# A nanobody against a Shewanella response regulator

The surface this nanobody covers on its target, a Shewanella response regulator, is a short beta strand with a histidine-bearing helix beside it. The binder's CDR3 lies along that strand, pairing backbone to backbone.

Target sequence: MVSEQFGTFKEEKSTSKIRVALVDDQQIERQNFASLLSISENIHLQWQAENGEEALKKLEQEKVDVLLCDIRMPTLNGINTVKRIREMNNDLPVIMLTTFSDYQLLVDSISSGANGFLLKDVTYNHLVKAIIHVNDGHYLFSNDILEHISASHYHTSKNTQKSMNISKREHEILSLMAGGFSNQDIAKAIFLAEGTVKNHISTILLKLKSQGRNEAILQALKLSLI

Starting nanobody: QVQLVESGGGLAKPGGSLRLSCVATGTISSIDDMGWYRQAPGKDRELVAEISDDGIAHYADSVKGRFTISRDDAKNAVYLQMSDLKSEDTAVYYCNILSLEEFDSSSSYVLYWGQGTRVTVSS

A model of the two together, with the target as the first chain:
């Protein structure tokens, strides 16, 4: 017998929390994140998993609103976990958790279809706000990660950079553009005149077949250039 | 929480005009770039126009000379004036805003997206 009260569940919706799942192969890290999340009034940790394959099985059984997924895991890593989720036409918001030691995996993970990127040493406030942002459909990228990329901007990129004829300097600027840096801030960060940065950006737009900054960032993410 | 609300879409005839508006609700820390994208059925989302915090605008080739982007930082708003509309301009139009958000001793760039406003151009 269904009551007419079910048709006005305003009070139930006002108490609903964002349901979060956590995937990380290390027990201590899972416990630390679980403890951080338990403090929040806005978040409910629905389940945990130790690898991507277990996570995929649990996603079939219990729906969640946001997935926190470690980038480096045995069996099925975070990059391939997200790719499989997207292959099933599932648009579940995913935040990748990473460390600086995983730079090449980090670059590869940007094109995986994830919605956010954080360091594992993220603070409580940062983690909760990131979960809220991606749950609202927004994209988030830790500035600490971008600062680290900027500090190592003389790294050469892989075969994709070569195949697109993206120079070392162009890749550096593209990485900072993806970080949301203005042309002026890019110029300061890499010691170039702002006009020189604008010229490089124009060349990047042409090479990526993009008409603007935001499109170039999205294309670079799709092509694994950043 | 921040939400971007687009408005001003609708039905127009070829050669007509529309003005799209996008206003951010909530508190945004530091706005960098703002933009308009569009997505026609069965196609990927593509840039229409963007404008940096120093006021420099960039346009897709397909809309140059017909569309004008502007921003009002006091209102956290971005606008798209669309003129000389063509049938190929039919799409859902989304705004975005790039912001540097601070969280204690750390920060993230957040790319906010609007929900979209439909523009239909038909004869």
């Amino acid at each position: 017998m269904v009551s007419e009260q079910f048709g006005t569940f305003k009070e139930e919706k006002s108490t609903s929390k964002i349901r979060v799942a956590l995937v990380d192969d290390q027990q201590i890290e899972r416990q630390n994140f679980a403890s951080l999340l338990s403090i929040s009034e806005n978040i409910h940790l629905q389940w945990q998993a130790e690898n991507g394959e277990e996570a995929l099985k649990k996603l079939e059984q219990e729906k969640v609103d946001v997935l926190l997924c470690d980038i480096r895991m045995p069996t099925l890593n975070g990059i391939n976990t997200v790719k499989r989720i997207r292959e099933m036409n599932n648009d579940l918001p995913v935040i990748m958790l990473t460390t600086f030691s995983d730079y090449q995996l980090l670059v590869d993970s940007i094109s995986s279809g994830a919605n956010g990127f954080l360091l594992k040493d993220v603070t409580y406030n940062h983690l909760v706000k990131a979960i809220i942002h991606v749950n609202d459909g927004h994209y988030l990228f830790s500035n600490d990660i971008l600062e680290h990329i900027s500090a190592s901007h003389y790294h050469t990129s892989k075969n994709t950079q070569k195949s697109m004829n993206i120079s070392k300097r162009e890749h550096e600027i593209l990485s900072l553009m993806a970080g949301g840096f203005s042309n002026q801030d890019i110029a300061k960060a890499i010691f170039l005149a702002e006009g020189t940065v604008k010229n490089h950006i124009s060349t990047i737009l042409l090479k990526l077949k993009s008409q603007g900054r935001n499109e170039a960032i999205l294309q670079a993410l799709k092509l694994s250039l950043i | 929480q921040v939400q971007l609300v687009e408005s001003g879409g609708g039905l127009a005839k070829p050669g007509g005009s529309l003005r799209l508006s996008c206003v951010a609700t909530g508190t945004i820390s530091s706005i960098d770039d703002m933009g308009w994208y569009r997505q026609a059925p069965g196609k990927d989302r593509e840039l229409v126009a963007e404008i940096s915090d120093d006021g420099i605008a960039h346009y897709a080739d397909s809309v140059k000379g017909r569309f004008t982007i502007s921003r009002d930082d006091a209102k956290n708003a971005v606008y798209l004036q669309m003129s000389d509309l063509k049938s190929e301009d039919t799409a859902v139009y989304y705004c975005n805003i790039l912001s540097l958000e601070e969280f204690d001793s750390s920060s993230s760039y957040v790319l906010y997206w609007g929900q979209g406003t439909r523009v239909t151009v038909s004869s």

Structures and outcomes here are all computed, with each change judged from a predicted interface rather than measured. Numbering is sequential along each chain, not by an antibody scheme. Residues I mention up to 113 are the binder's, and those from 118 up are the target's. Each variant is built on the best design so far, the template.

## CDR3 and neighbouring CDR1

Y109L replaces a CDR3 tyrosine that pairs its backbone with the target's Phe141 and rests against Leu146. The variant is predicted to perform far worse than the template. No reliable binding mode emerges. Leucine could make the same backbone bonds, so it probably lacks the reach or polar tip this site needs.

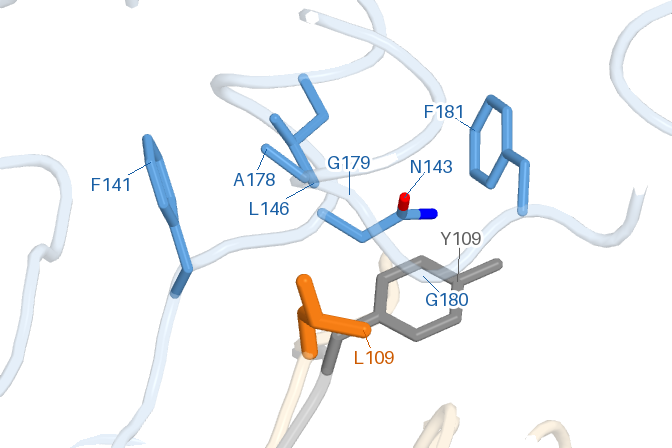
Y109L on the template's pose near Phe141, Asn143 and Leu146, with the old side chain gray, the new one orange and target residues blue. These views use one predicted model apiece and draw its polar contacts as dashes; the text follows the consensus of the predictions, so the two can differ.

S106V changes a CDR3 serine that hydrogen-bonds to the target's His126. Binding probably deteriorates sharply, and the model cannot settle on a placement. Valine has no hydroxyl, which suggests that a small polar group matters here.

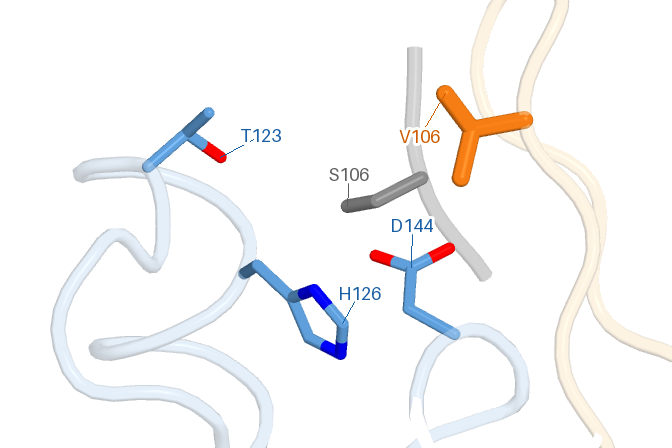
S106V on the template's pose, near Thr123, His126 and Asp144.

Next, D32S and Y109R come together. Asp32 in CDR1 has no steady target contact, and Tyr109 still sits by Phe141 and Leu146. Their predicted effect on binding is a large improvement. Arg109 keeps the backbone pairing, lies against Phe141, Ile190 and Phe191, hydrogen-bonds to Asn143 and forms a salt bridge with Glu172. Ser32 grazes Arg169, and the binder's His58 gains a hydrogen bond to Asn199. Arginine's long stem and charged tip plausibly suit a hydrophobic patch with an acid beside it, but neither change is isolated. Both enter the template.

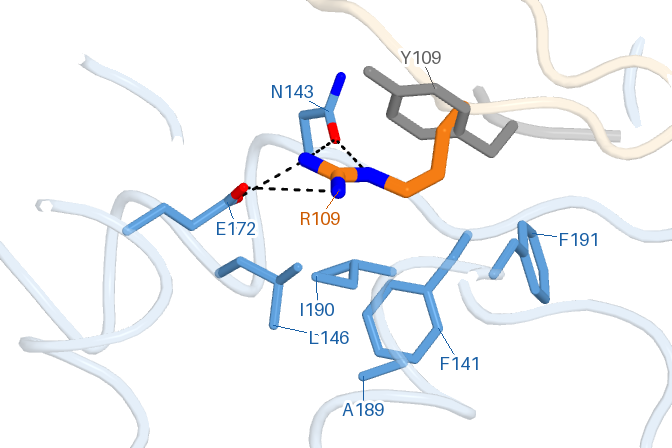
Y109R with Phe141, Asn143, Glu172, Ile190 and Phe191.

## The end of CDR3, with position 32

S32L and Y112E alter the serine grazing Arg169 and a CDR3 tyrosine lying against the target's His133 and His138. With both in place, the template is expected to be much the better binder. Leu32 still only brushes Arg169, while Glu112 keeps His138 but loses His133. Among other shifts, Arg109 loses Ile190 and the binder's Trp113 loses Tyr139. Removing the ring is a plausible cause, though Leu32 may share the blame.

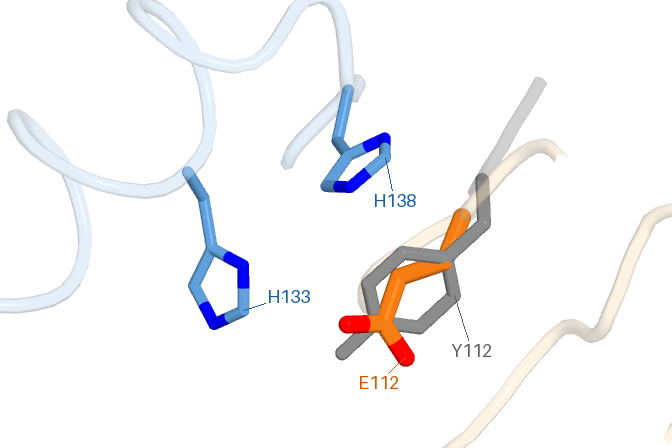
Y112E beside His133 and His138.

L111R replaces a leucine that pairs its backbone with the target's Tyr139 and touches Phe191. This variant performs far worse than the template in the prediction, with no dependable pose. A long, charged side chain probably fits poorly against this aromatic surface.

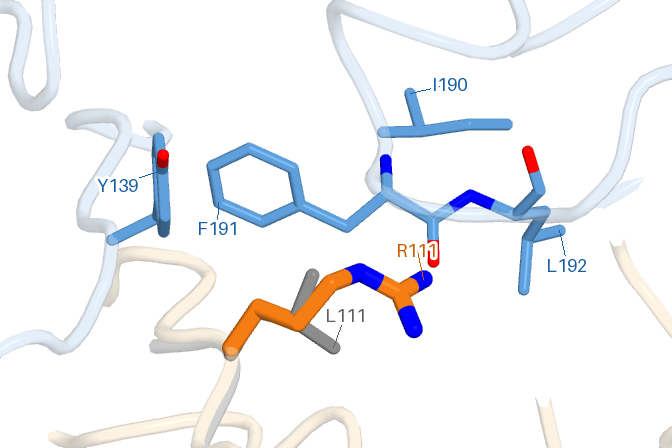
L111R on the template's pose, near Tyr139, Ile190, Phe191 and Leu192.

Y112F removes just the hydroxyl from the ring against His133 and His138. Binding probably improves. Phe112 keeps both histidine contacts, while the binder's Leu100 picks up a contact with Asn143 and Ser107 gives up a hydrogen bond to it. The ring appears sufficient, although the contacts don't explain why it does better. Phe112 joins the template.

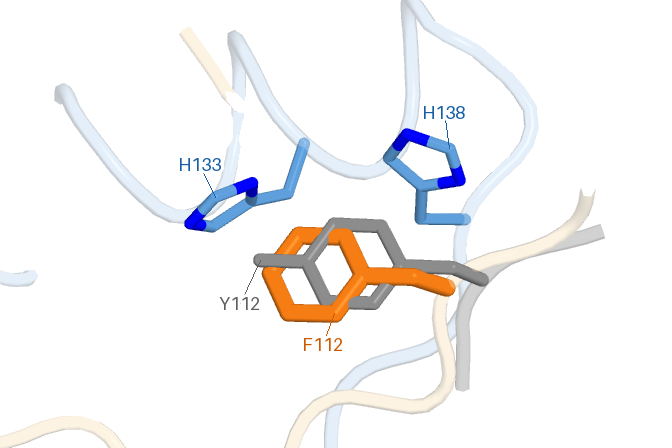
Y112F beside His133 and His138.

## Around Asn143, His126 and the strand

L100R changes the CDR3 leucine now resting on the target's Asn143. The modelled effect is to reduce binding. Arg100 trades that contact for a salt bridge with Glu147, and Ser107 regains its hydrogen bond to Asn143. The new ion pair may be too exposed to water to repay the lost packing.

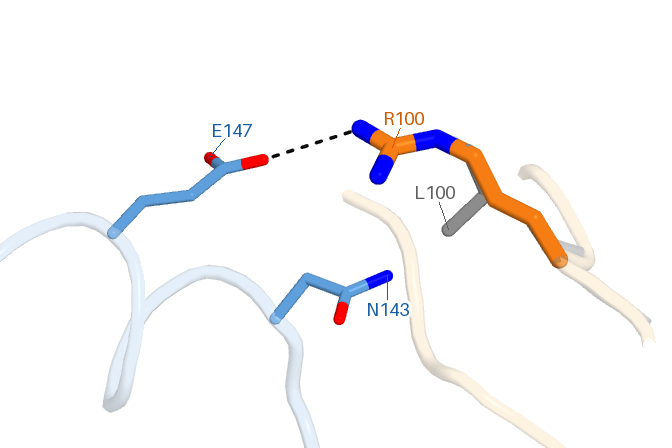
L100R near Asn143 and Glu147.

S32R and S106Y enlarge two serines, the one skimming Arg169 and the one bonded to His126. If they go ahead, the template is predicted to remain the better binder by a wide margin. The model finds no convincing complex. Arg32 could repel the target's Arg169, and tyrosine could be too long to reproduce serine's bond. Either might be responsible.

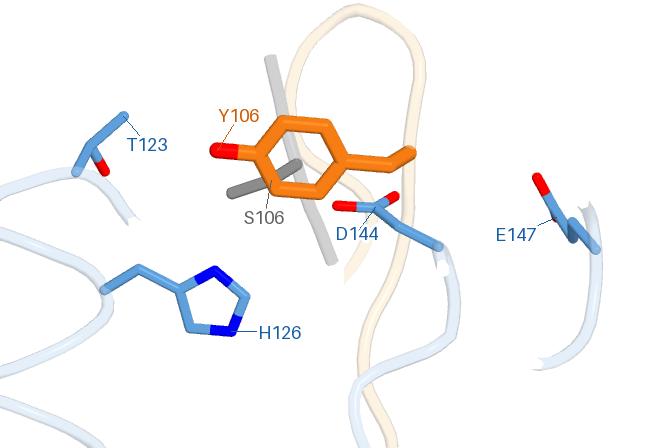
S106Y on the template's pose, near Thr123, His126, Asp144 and Glu147.

L111Y puts a ring in place of the leucine by Tyr139 and Phe191. Against the target, its computed performance falls far below the template's. Tyr111 keeps the backbone pairing but leans on Tyr139 and Phe141 instead of Phe191. The whole pose shifts, with the binder's Asp33 and Glu50 losing Leu192 and its Leu47 losing Ala193. The larger side chain seems to lever the nanobody off that loop.

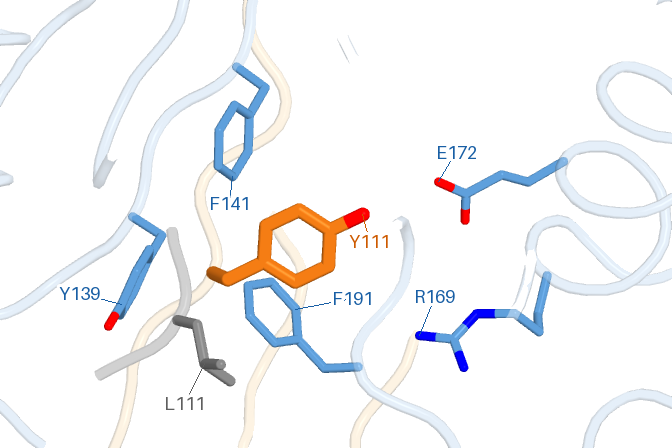
L111Y among Tyr139, Phe141 and Phe191.

S106R and S108H replace two serines that hydrogen-bond to the target's His126, with Ser108 also touching Leu140. Binding probably deteriorates greatly. Yet Arg106 swaps His126 for salt bridges to Asp121 and Asp144, and His108 keeps its bond while contacting His126, Leu140, Phe141 and Ser142. The binder's Asp104 and Ser107 gain contacts too, though Leu100 loses Asn143. These contacts don't account for the drop. Crowding is possible, but I can't assign it to either change.

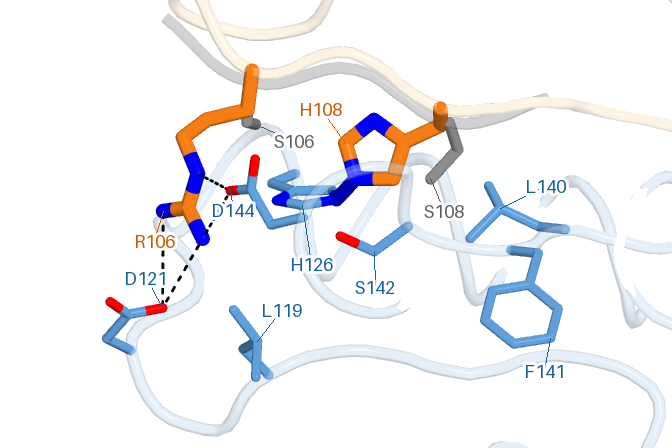
S106R and S108H among Asp121, His126, Leu140, Phe141, Ser142 and Asp144.

## Positions 108 to 111 and CDR1

S32D and R109Y restore the starting residues while keeping Phe112. Ser32 is just within reach of Arg169, and Arg109 engages Phe141, Asn143, Leu146, Glu172, Ile190 and Phe191. The predicted result is a large reduction in binding, with no trustworthy pose. This supports the value of Ser32 and Arg109 as a pair, and suggests that Phe112 cannot stand in for them.

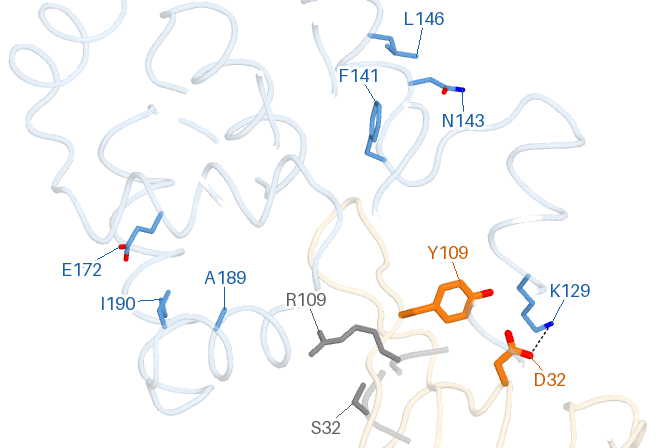
R109Y and S32D, with target residues including Phe141, Asn143, Leu146, Glu172 and Ile190.

S108L alters only the serine that bonds to His126 and touches Leu140. With this change, the template is expected to be by far the better binder. Leu108 keeps Leu140 but loses the hydrogen bond, and the binder's Val110 loses its own contact with Leu140. Since the His108 variant kept the bond and also fared badly, small size may matter as well as polarity.

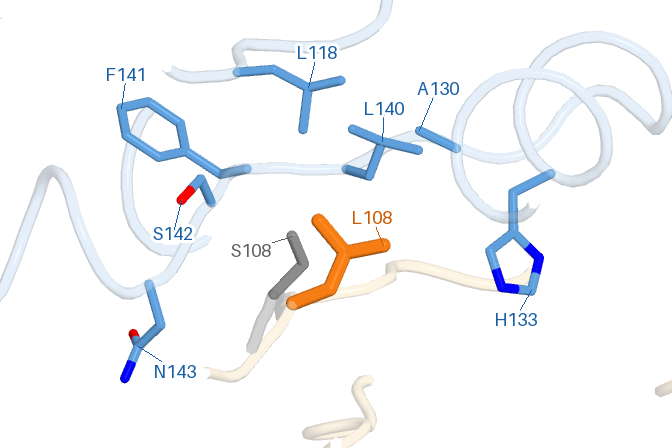
S108L near Leu118, Ala130, His133 and Leu140.

V110G strips away a side chain nestled against the target's His133 and Leu140. The variant is predicted to perform far worse than the template, and no well-defined complex appears. Glycine probably leaves a gap between the target's helix and strand while loosening the binder's own backbone.

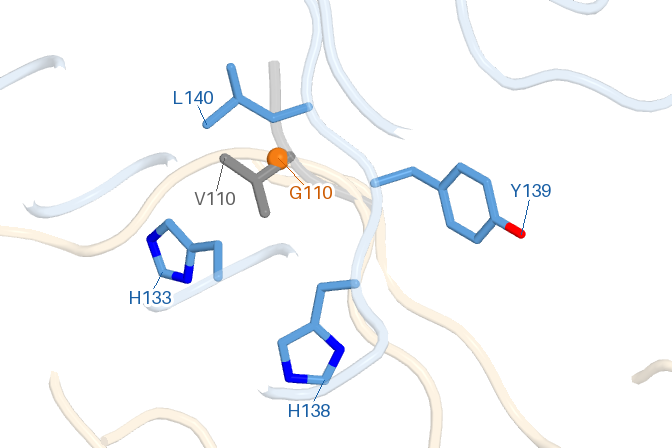
V110G on the template's pose, near His133, His138, Tyr139 and Leu140.

D33S and R109L change two charged residues. Asp33 in CDR1 forms a salt bridge with the target's Arg169 and touches Leu192, while Arg109 bridges to Glu172 alongside its strand and hydrophobic contacts. Binding probably deteriorates severely, and the nanobody's placement becomes uncertain. Neither new side chain can form a salt bridge, which is a likely reason, though their separate costs are unknown.

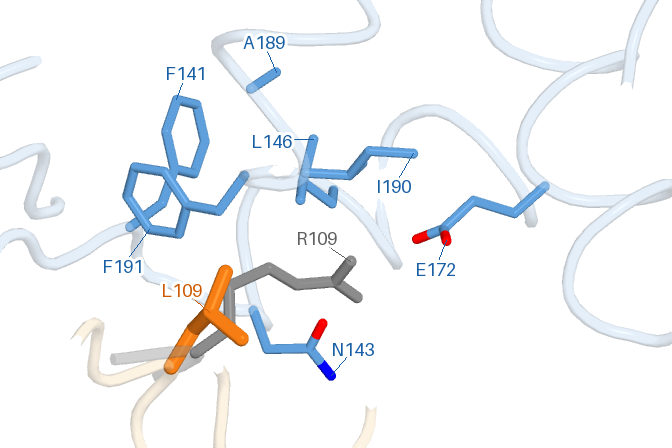
R109L on the template's pose, near Phe141, Asn143, Glu172, Ile190 and Phe191.

L111I moves the branch point of the leucine that pairs with Tyr139 and touches Phe191. In the model, this greatly reduces binding. Ile111 keeps both interactions and adds packing against Tyr139, but the binder's Arg109 now sits close to the target's Arg169. That repulsion may contribute. With arginine and tyrosine also faring badly, the site seems to need leucine's particular shape.

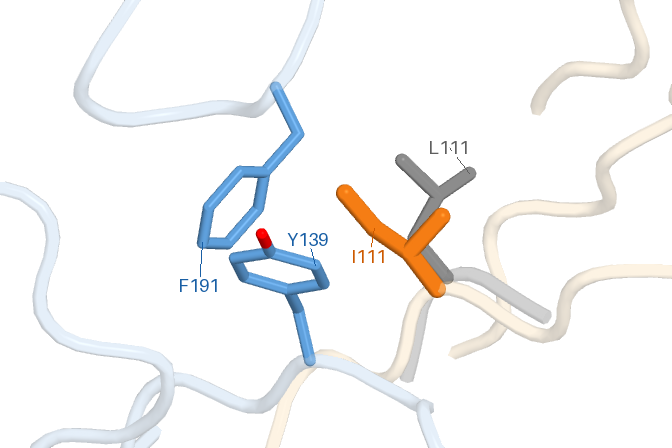
L111I beside Tyr139 and Phe191.

## The whole interface

The best design carries D32S, Y109R and Y112F. It has a confidently modelled interface and is predicted to bind far better than the starting nanobody.

Final nanobody: QVQLVESGGGLAKPGGSLRLSCVATGTISSISDMGWYRQAPGKDRELVAEISDDGIAHYADSVKGRFTISRDDAKNAVYLQMSDLKSEDTAVYYCNILSLEEFDSSSSRVLFWGQGTRVTVSS

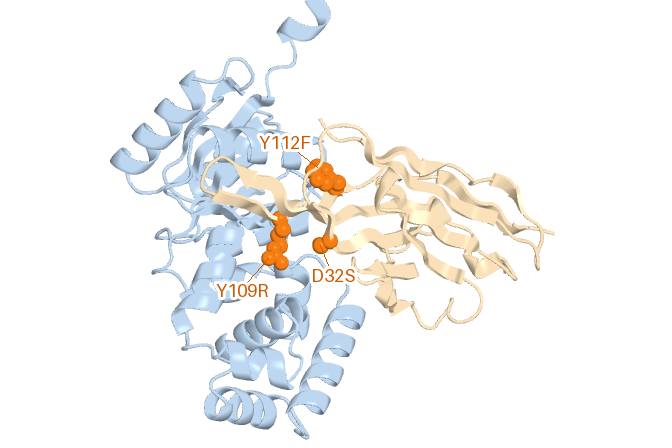
The final complex, with the target pale blue, the binder pale orange and the side chains that differ from the start as orange spheres.

The predictions favor a CDR3 that pairs its backbone with the target's Tyr139, Phe141 and Asn143 through binder positions 111, 109 and 107. Along it, they favor small serines at 106 and 108 for His126, valine at 110 against His133 and Leu140, and leucine at 111 against Phe191. Position 112 does best with a plain aromatic ring against the histidines, and 100 prefers leucine to arginine.

At 109 they favor arginine, reaching past Ile190 and Phe191 to Glu172, though its gain is seen only together with Ser32. The binder's Asp33, Leu47, Glu50 and His58 extend the interface to Arg169 and the stretch from Leu192 to Asn199, but none is tested alone.

The changes to avoid, on these predictions, are bulk at 106 or 108, leucine at 109, glycine at 110 and even a conservative swap at 111. A new salt bridge is no reason by itself to keep a change, since the variants with Arg100 and Arg106 both form them and are still predicted to bind less well.